# Nanobody design against a Streptomyces carrier domain-containing protein

The target is a carrier domain-containing protein from Streptomyces.

Target sequence: MSTSATDLTSDSVRELLSDRKVFPGLPDDLGEDAELVLDSLGLVWLLHVVEERYGLVVEPTDEDIAGLTSLRRLTAYLRTEHLRTARKGGARDDA

Starting nanobody (both chains are numbered sequentially, not by an antibody scheme): QVQLQESGGGLVQAGGSLRLSCAASGNISALRIMGWYRQAPGKEREFVAAILRRGLALYADSVKGRFTISRDNAKNTVYLQMNSLKPEDTAVYYCASIPLKYWGQGTQVTVSS

A model of the two together, with the target as the first chain:
């Protein structure tokens, strides 16, 4: 039931990639630093699943996408975006 | 509620172009990823393109370089510019929100050789 950024690990992200037909042909034991080529359909579904499971709305730039070349980098990107959302959620209405 | 209405389909010769429109009504600001899917006779519905709220466009490999998705937030409309059309692009094209909660009724695109 937890939706914190600590739930976004390489294992949980690997599960997201393989849980649906997000990544046809995903290797069963994809290494964290192995080359990950995520096509546009896969990315669209990943963004959907991340929002559904973690409530995280992610809007990557072209530069962000170019850097999502491994499971480790993808996981780090999602954790960073989740932390940014969590940090800003409580501070804006303290007036 | 969100309602999606496609337009712009039709018959075109191979190599030609068409521009599809998807007008959204209702709370369009809740729609974050908008996209196009298509379904040819006897085939499953397949992804074509998507556009994020901030304008990042993503495409299926089969249409990349030929199709362009764009978004006009002032008109609450998403467009699909289809160039260099091929007979295999013949399908009913559907506008959709992602996650696939809202769909249009579809517009027929027929590309003759």
């Amino acid at each position: 039931m937890s939706t914190s950024a600590t739930d976004l690990t390489s294992d949980s992200v690997r599960e997201l990639l393989s849980d649906r037909k997000v990544f046809p042909g995903l290797p069963d034991d994809l290494g964290e630093d192995a080359e990950l080529v995520l096509d546009s359909l896969g990315l669209v579904w990943l963004l959907h699943v991340v929002e559904e499971r973690y409530g995280l709305v992610v809007e990557p730039t072209d530069e962000d996408i170019a850097g999502l070349t491994s499971l480790r980098r993808l996981t780090a990107y999602l954790r960073t975006e989740h932390l940014r959302t969590a940090r800003k959620g409580g501070a804006r209405d303290d007036a | 509620q969100v309602q999606l209405q496609e337009s712009g389909g039709g018959l075109v010769q191979a190599g030609g172009s068409l521009r599809l429109s998807c007008a959204a009504s209702g709370n369009i600001s809740a729609l974050r990823i908008m996209g196009w899917y298509r379904q040819a006779p006897g085939k499953e519905r397949e992804f074509v393109a998507a556009i994020l709220r901030r304008g990042l466009a993503l495409y299926a490999d089969s249409v990349k370089g030929r199709f362009t998705i764009s978004r006009d937030n002032a008109k609450n409309t998403v467009y699909l510019q289809m160039n260099s059309l091929k007979p295999e692009d013949t399908a009913v094209y559907y506008c959709a929100s992602i996650p696939l909660k809202y769909w249009g009724q579809g517009t027929q695109v027929t590309v003759s050789s």

All structures and binding changes here are computed from modelled interfaces, and none is measured.

## 1. Leu58Phe + Leu100Ile

In the starting nanobody, the first incumbent, Leu58 in CDR2 rests against Leu43 and Val44 of a target helix, and Leu100 in CDR3 touches the target's Trp45. Predicted binding is weaker with these edits, so neither is kept. The mutant has no reliable placement on the target. Both edits preserve hydrophobicity but alter shape, which may matter at either site.

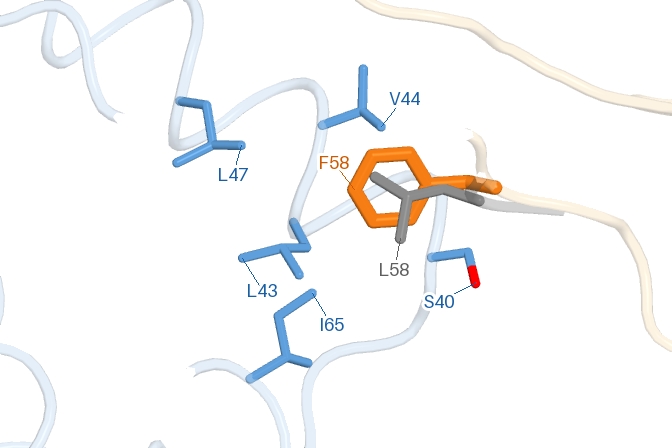
Leu58Phe near the target's Leu43 and Val44, with the old side chain in gray, the new one in orange and target residues in blue. Here and below, any dashes link polar atoms that lie close in one sampled model; the text counts only contacts that most of the models share.

## 2. Ile28Glu + Arg54Gly + Leu58Asn

Binder Ile28 in CDR1 has no steady target contact, Arg54 in CDR2 lies against the target's Glu59, and Leu58 covers its Leu43 and Val44. This mutant is a much poorer predicted binder and is dropped. The model cannot place it with confidence. Setting a polar amide on a hydrophobic patch is a plausible cause, though the other edits may contribute.

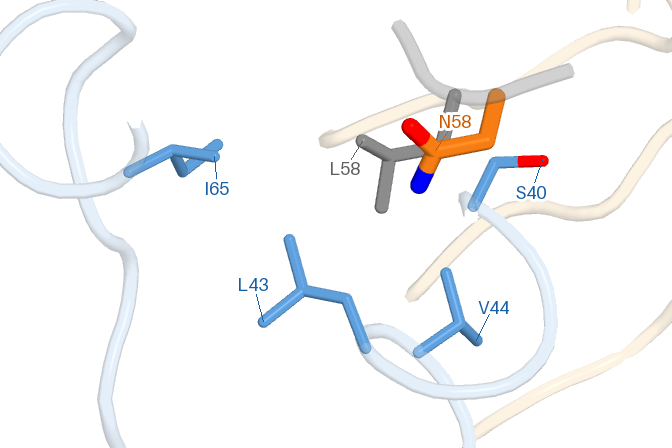
Leu58Asn beside the target's Ser40, Leu43, Val44 and Ile65.

## 3. Pro99Ser

Pro99 in the binder's CDR3 sits against the target's His48. Serine is predicted to be tolerated, with essentially no change, and the incumbent stays. Ser99 only grazes His48, which suggests that the proline's contact and rigidity contribute little here.

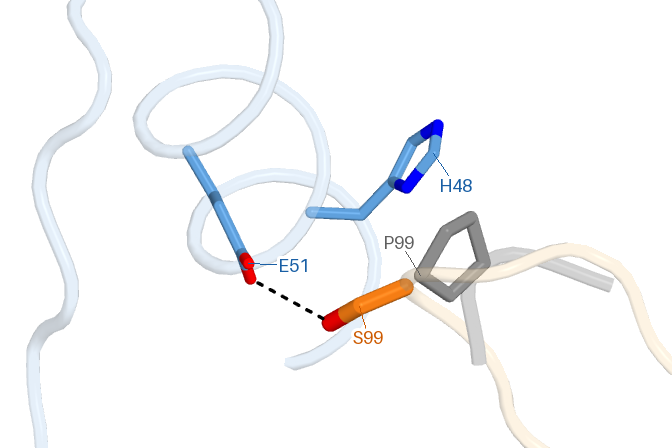
Pro99Ser near the target's His48 and Glu51.

## 4. Leu58Arg

Arginine replaces the binder leucine that meets the target's Leu43 and Val44. Predicted affinity decreases, and the edit is discarded. No dependable binding geometry emerges. Arginine's aliphatic stem can offer some hydrophobic contact, but its charged tip is probably ill suited to these nonpolar neighbours.

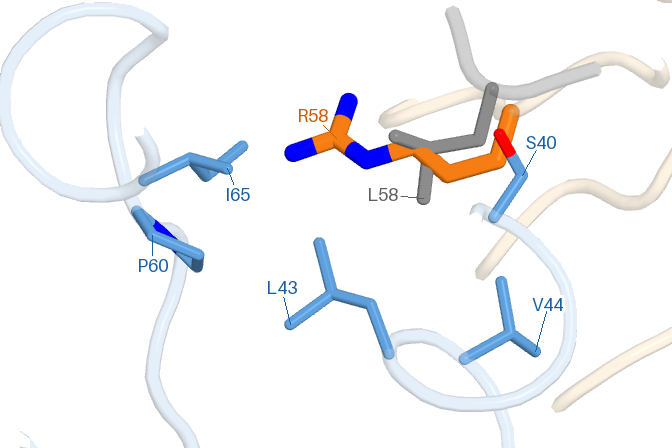
Leu58Arg with the target's Leu43, Val44, Pro60 and Ile65.

## 5. Leu58Thr

The same binder leucine, lying on the target's Leu43 and Val44, becomes threonine. The edit is predicted to be highly damaging, and Leu58 remains. The mutant's position on the target is uncertain. Threonine is shorter, more polar and branched close to the backbone, so it likely cannot cover the patch as leucine does.

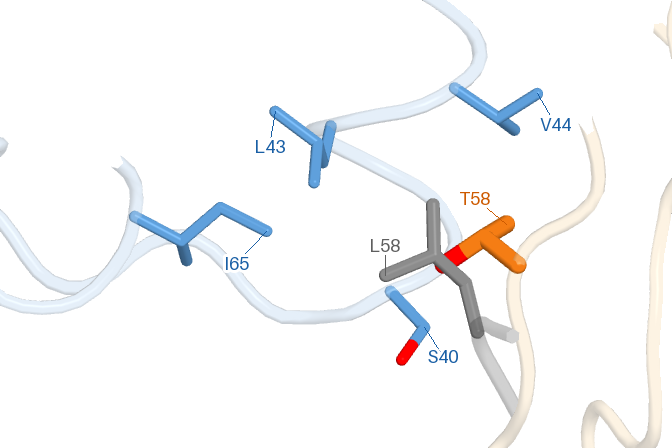
Leu58Thr near the target's Ser40, Leu43, Val44 and Ile65.

## 6. Arg54His

Arg54 in the binder's CDR2 leans on Glu59 in a target loop. With histidine, predicted binding is stronger, and this mutant becomes the incumbent.

His54 hydrogen-bonds to the backbone of the target's Pro60. Binder Arg53 gains a salt bridge with target Glu59, and binder Leu100 a backbone hydrogen bond to target His48, while binder Leu56 loses its packing against Pro60. The shorter side chain may suit the loop backbone while leaving the glutamate free for the neighbouring arginine.

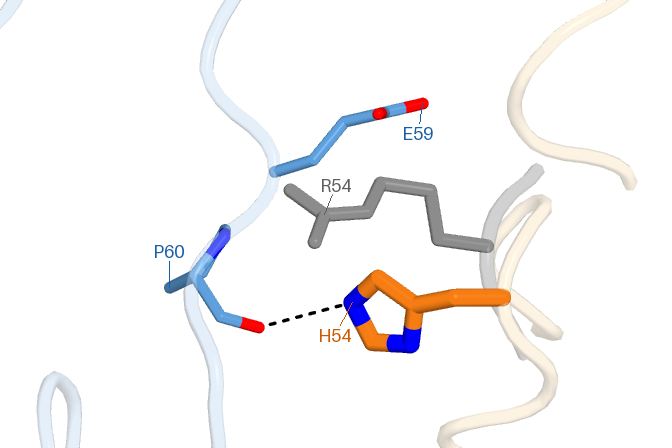
Arg54His next to the target's Glu59 and Pro60.

## 7. Arg32Glu

Arg32 in the binder's CDR1 forms a salt bridge with the target's Glu51 and touches its Val57. The mutant is far less likely to bind, by the model, and is set aside. It adopts no trustworthy pose. Reversing the charge probably turns attraction to Glu51 into repulsion.

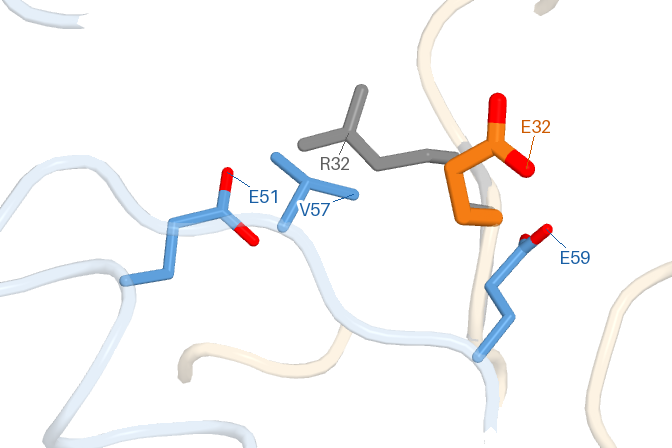
Arg32Glu laid onto the earlier design's pose, near the target's Glu51, Val57 and Glu59.

## 8. Arg32Glu + Leu52Phe + Leu58Val

Binder Arg32 pairs with the target's Glu51 and touches Val57. In CDR2, Leu52 contacts the target's Glu59 and Pro60, and Leu58 its Leu43 and Val44. Predicted affinity decreases, so the incumbent holds.

The nanobody shifts. Phe52 now meets the target helix at Val44, Leu47 and His48, and Val58 touches Ser40 and Val44. Binder Ile33 trades target Leu47 for Val44 and His48, and the salt bridge from binder Arg53 disappears. Glu32 sits near the like-charged Glu51. The loss is smaller than with Arg32Glu alone, so the new helix contacts may partly compensate.

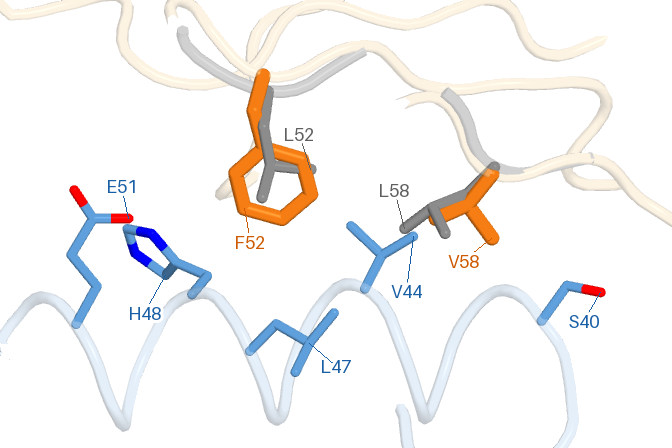
Leu52Phe + Leu58Val, with the old binder laid onto the new pose, near the target's Ser40, Val44, Leu47 and His48.

## 9. Arg32Tyr + Tyr59Ala + Pro99Glu

In the incumbent, Arg32 and Pro99 both contact the target's Glu51, the former through a salt bridge, and Tyr59 in CDR2 makes a backbone hydrogen bond to the target's Ser40. Predicted binding is much weaker, and all three edits are dropped. The model settles on no clear arrangement. Removing a positive charge near Glu51 while adding a negative one is a likely cause, though the edits cannot be separated.

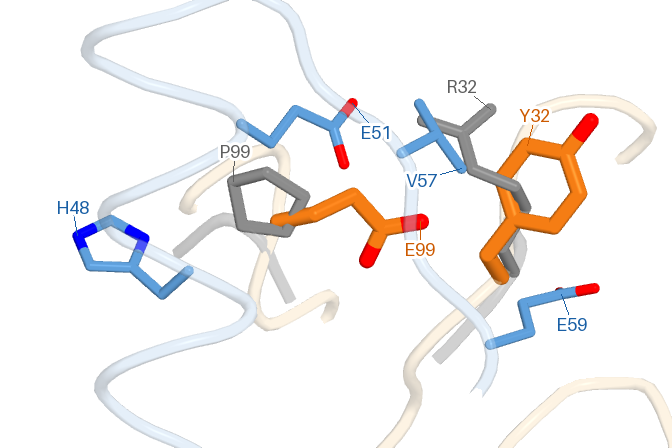
Arg32Tyr + Pro99Glu laid onto the earlier design's pose, near the target's His48, Glu51 and Glu59.

## 10. Leu52Trp + Leu56Phe

Both edits are in the binder's CDR2, where Leu52 contacts the target's Glu59 and Pro60, and Leu56 only brushes its Pro60, Asp62 and Ile65. The mutant is a better predicted binder and takes over as incumbent, retaining His54.

The pose shifts, putting Trp52 on the target helix at Val44 and Leu47, and Phe56 on the loop at Glu59 and Pro60. Binder Ile33 moves from target Leu47 to His48, and framework Tyr37 reaches target Leu41. Binder Arg32 leaves Val57 and lies closer along Glu51, while Arg53 loses its salt bridge. The two rings seem to divide the work, one covering the helix and the other the loop.

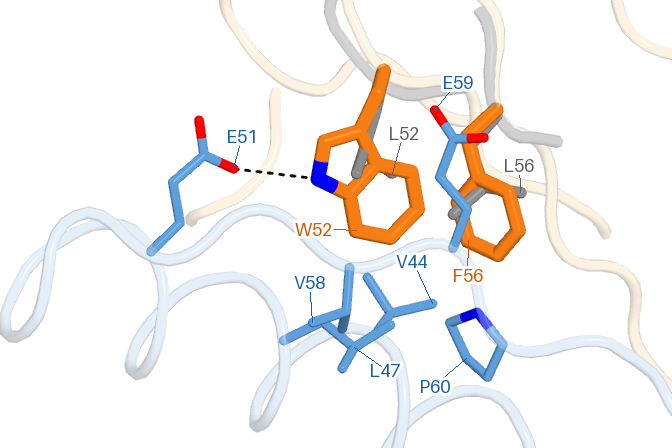
Leu52Trp + Leu56Phe, with the old binder laid onto the new pose, near the target's Val44, Leu47, Glu59 and Pro60.

## 11. Arg32Lys + Leu58Phe + Ile98Val

Binder Arg32 now hydrogen-bonds to the target's His48 as well as pairing with Glu51. Leu58 touches the target's Leu43 and Val44, and Ile98 in CDR3 also touches Val44. Predicted affinity decreases sharply, leaving the incumbent in place.

Lys32 pairs with the target's Glu52 instead, Val98 keeps Val44, and Phe58 spreads over Ser40, Leu43, Val44 and Ile65. Binder Phe47 loses target Leu41, and binder Tyr59 loses its bond to Ser40. The larger ring may displace these neighbours, and lysine does not reproduce arginine's contacts, so either could contribute.

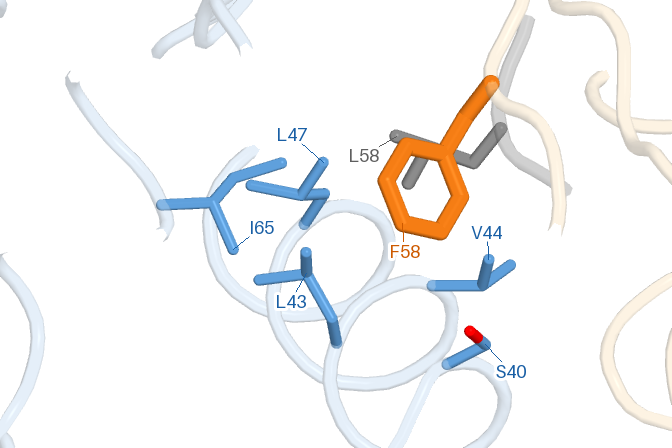
Leu58Phe among the target's Ser40, Leu43, Val44 and Ile65.

## 12. Arg32Lys + Pro99Arg

Binder Arg32 engages the target's His48 and Glu51, while Pro99 rests on its Trp45 and His48. The pair is predicted to be damaging and is not adopted. Lys32 keeps the Glu51 salt bridge but lacks the His48 hydrogen bond. Arg99 preserves proline's contacts and adds a salt bridge to target Glu52. Arginine's broad guanidinium group may matter at position 32 beyond its charge, though a cost from Arg99 is also possible.

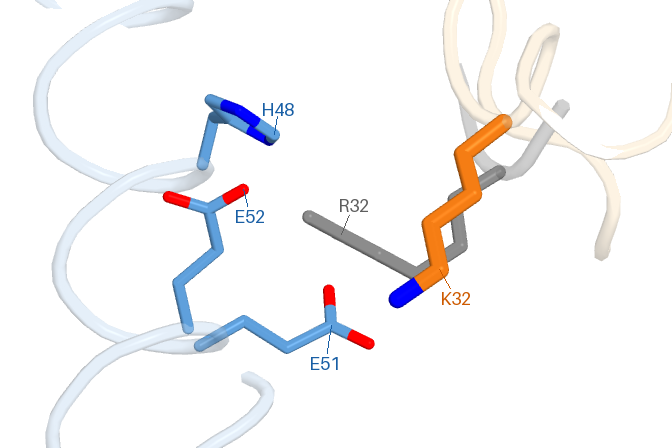
Arg32Lys near the target's His48, Glu51 and Glu52.

## 13. His54Gly + Phe56Leu

Binder His54 hydrogen-bonds to the target's Glu59 in the current pose, and Phe56 lies over Glu59 and Pro60. This mutant is a far poorer predicted binder, so both residues stay. Its placement is unresolved. Each edit shrinks a side chain facing the target loop, which probably loosens CDR2's hold there.

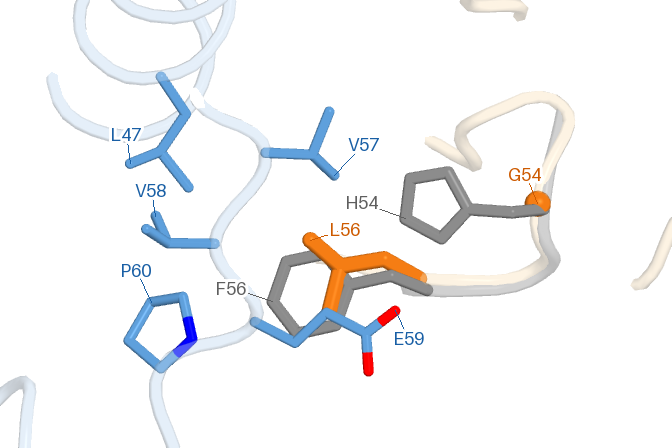
His54Gly + Phe56Leu laid onto the earlier design's pose, near the target's Val58, Glu59 and Pro60.

## 14. Ile98Leu

Ile98 in the binder's CDR3 contacts the target's Val44. Predicted binding is weaker with leucine, and the incumbent is unchanged. Leu98 still touches Val44, so the contacts do not explain the loss.

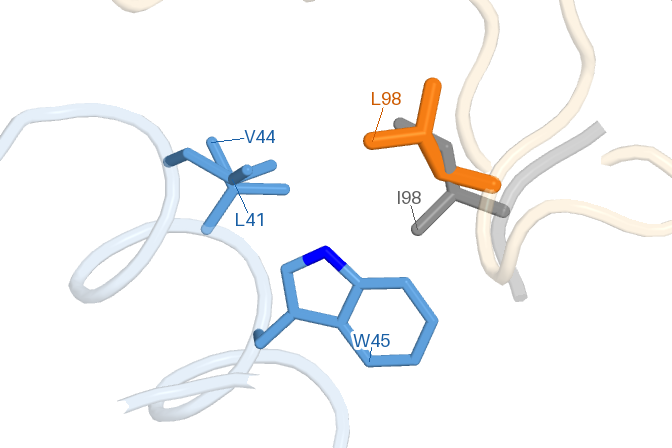
Ile98Leu near the target's Leu41, Val44 and Trp45.

## 15. Ile33Phe + Phe56Leu + Leu58Ala

Ile33 in the binder's CDR1 touches the target's His48, Phe56 covers its Glu59 and Pro60, and Leu58 meets its Leu43 and Val44. By the model, the mutant is much less likely to bind, and it goes no further. No convincing complex forms. The smaller CDR2 side chains probably give up packing on both loop and helix, and the effect of Phe33 cannot be told apart.

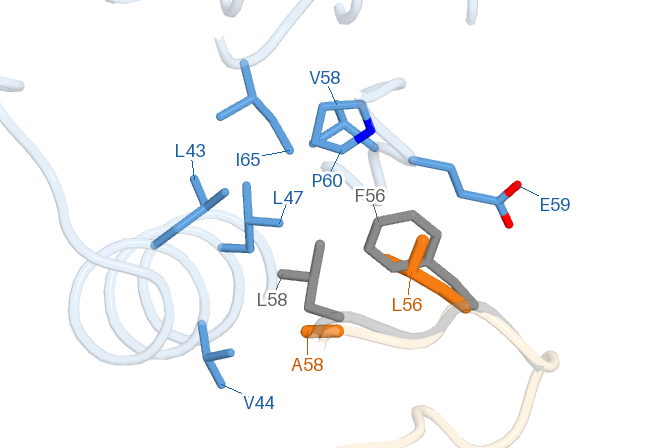
Phe56Leu + Leu58Ala laid onto the earlier design's pose, near the target's Leu43, Val44, Glu59 and Pro60.

## 16. Tyr59Asn + Ile98Val

Binder Tyr59 makes a backbone hydrogen bond to the target's Ser40, and Ile98 touches its Val44. Predicted affinity is about the same, so the incumbent is retained. Asn59 keeps the hydrogen bond, as suits a main-chain interaction, and Val98 touches the target's Val44 and Trp45. This suggests that Ile98Val was not the main cause of the loss in mutant 11.

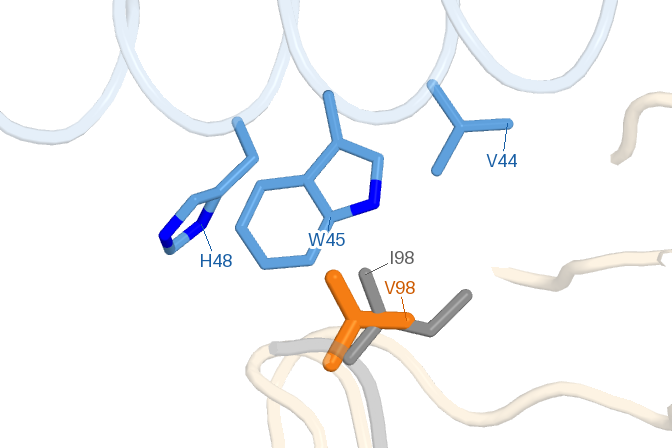
Ile98Val near the target's Val44, Trp45 and His48.

## 17. Phe56Leu

Binder Phe56, which lies on the target's Glu59 and Pro60, returns to its starting leucine. Predicted affinity decreases steeply, and phenylalanine stays. The model finds no secure pose. With Trp52 on the helix, the ring at 56 appears necessary to hold the loop. This edit alone could account for the losses in mutants 13 and 15.

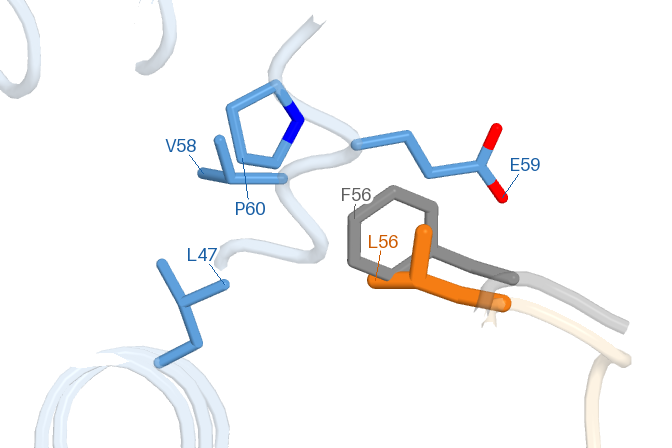
Phe56Leu near the target's Leu47, Val58, Glu59 and Pro60.

## 18. Ala30Asp + Ile98Leu + Pro99Ser

Ala30 in the binder's CDR1 has no lasting target contact. Ile98 touches the target's Val44, and Pro99 its Trp45 and His48. The combination is predicted to be advantageous and becomes the incumbent.

Leu98 now spans the target's Val44, Trp45 and His48, Ser99 only skims Trp45, and Asp30 makes no steady contact. Ile98Leu alone weakened predicted binding, and Pro99Ser was neutral in the starting design. Removing the proline may let leucine settle further onto the helix, but that pairing is not tested without Ala30Asp.

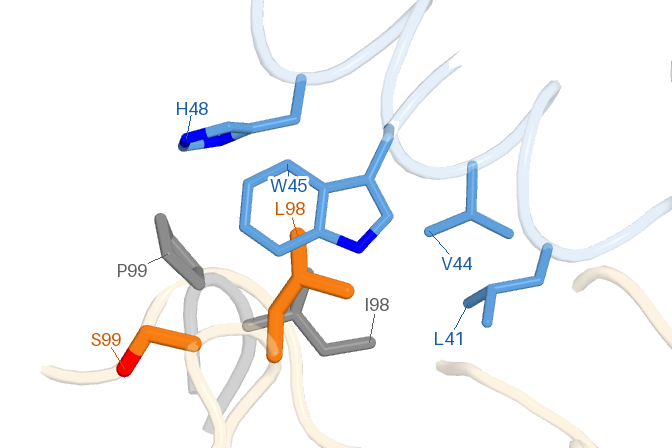
Ile98Leu + Pro99Ser near the target's Leu41, Val44, Trp45 and His48.

## The final design

Mutant 18 is the best overall and carries Ala30Asp + Leu52Trp + Arg54His + Leu56Phe + Ile98Leu + Pro99Ser. Its predicted binding is far stronger than the starting nanobody's, with moderate confidence in the modelled interface.

Final sequence: QVQLQESGGGLVQAGGSLRLSCAASGNISDLRIMGWYRQAPGKEREFVAAIWRHGFALYADSVKGRFTISRDNAKNTVYLQMNSLKPEDTAVYYCASLSLKYWGQGTQVTVSS

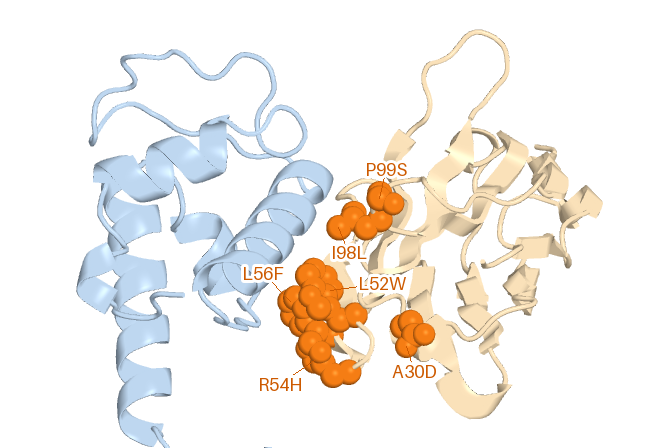
The whole final complex, with the target in pale blue, the binder in pale orange and side chains that differ from the start as orange spheres.

## What this target wants from a binder

The predictions favor hydrophobic cover of the target helix around Val44. Binder Leu58 takes Leu43 and Val44, Trp52 takes Val44 and Leu47, and Leu98 takes Val44, Trp45 and His48. Binder Ile33, Phe47 and Ala50 complete the patch. Leucine is preferred at 58, where every mutant with a replacement fares worse. Leucine at 98 helps only in combination, here with Ser99 and Asp30.

For the target's acidic residues, the predictions favor arginine at binder position 32, which pairs with Glu51 and Glu52 and hydrogen-bonds to His48. Binder Trp52 also hydrogen-bonds to Glu51, and framework Lys64 pairs with target Asp62.

The target's Glu59–Pro60 loop is best served by an aromatic ring at binder position 56 when Trp52 is present. Histidine improves on arginine at 54, although it is not among the final design's main contacts. Binder position 59 reaches Ser40 through its backbone and appears less demanding.

The modelled results argue against a negative charge at binder position 32, a short polar or charged side chain at 58, and shrinking Phe56 to leucine.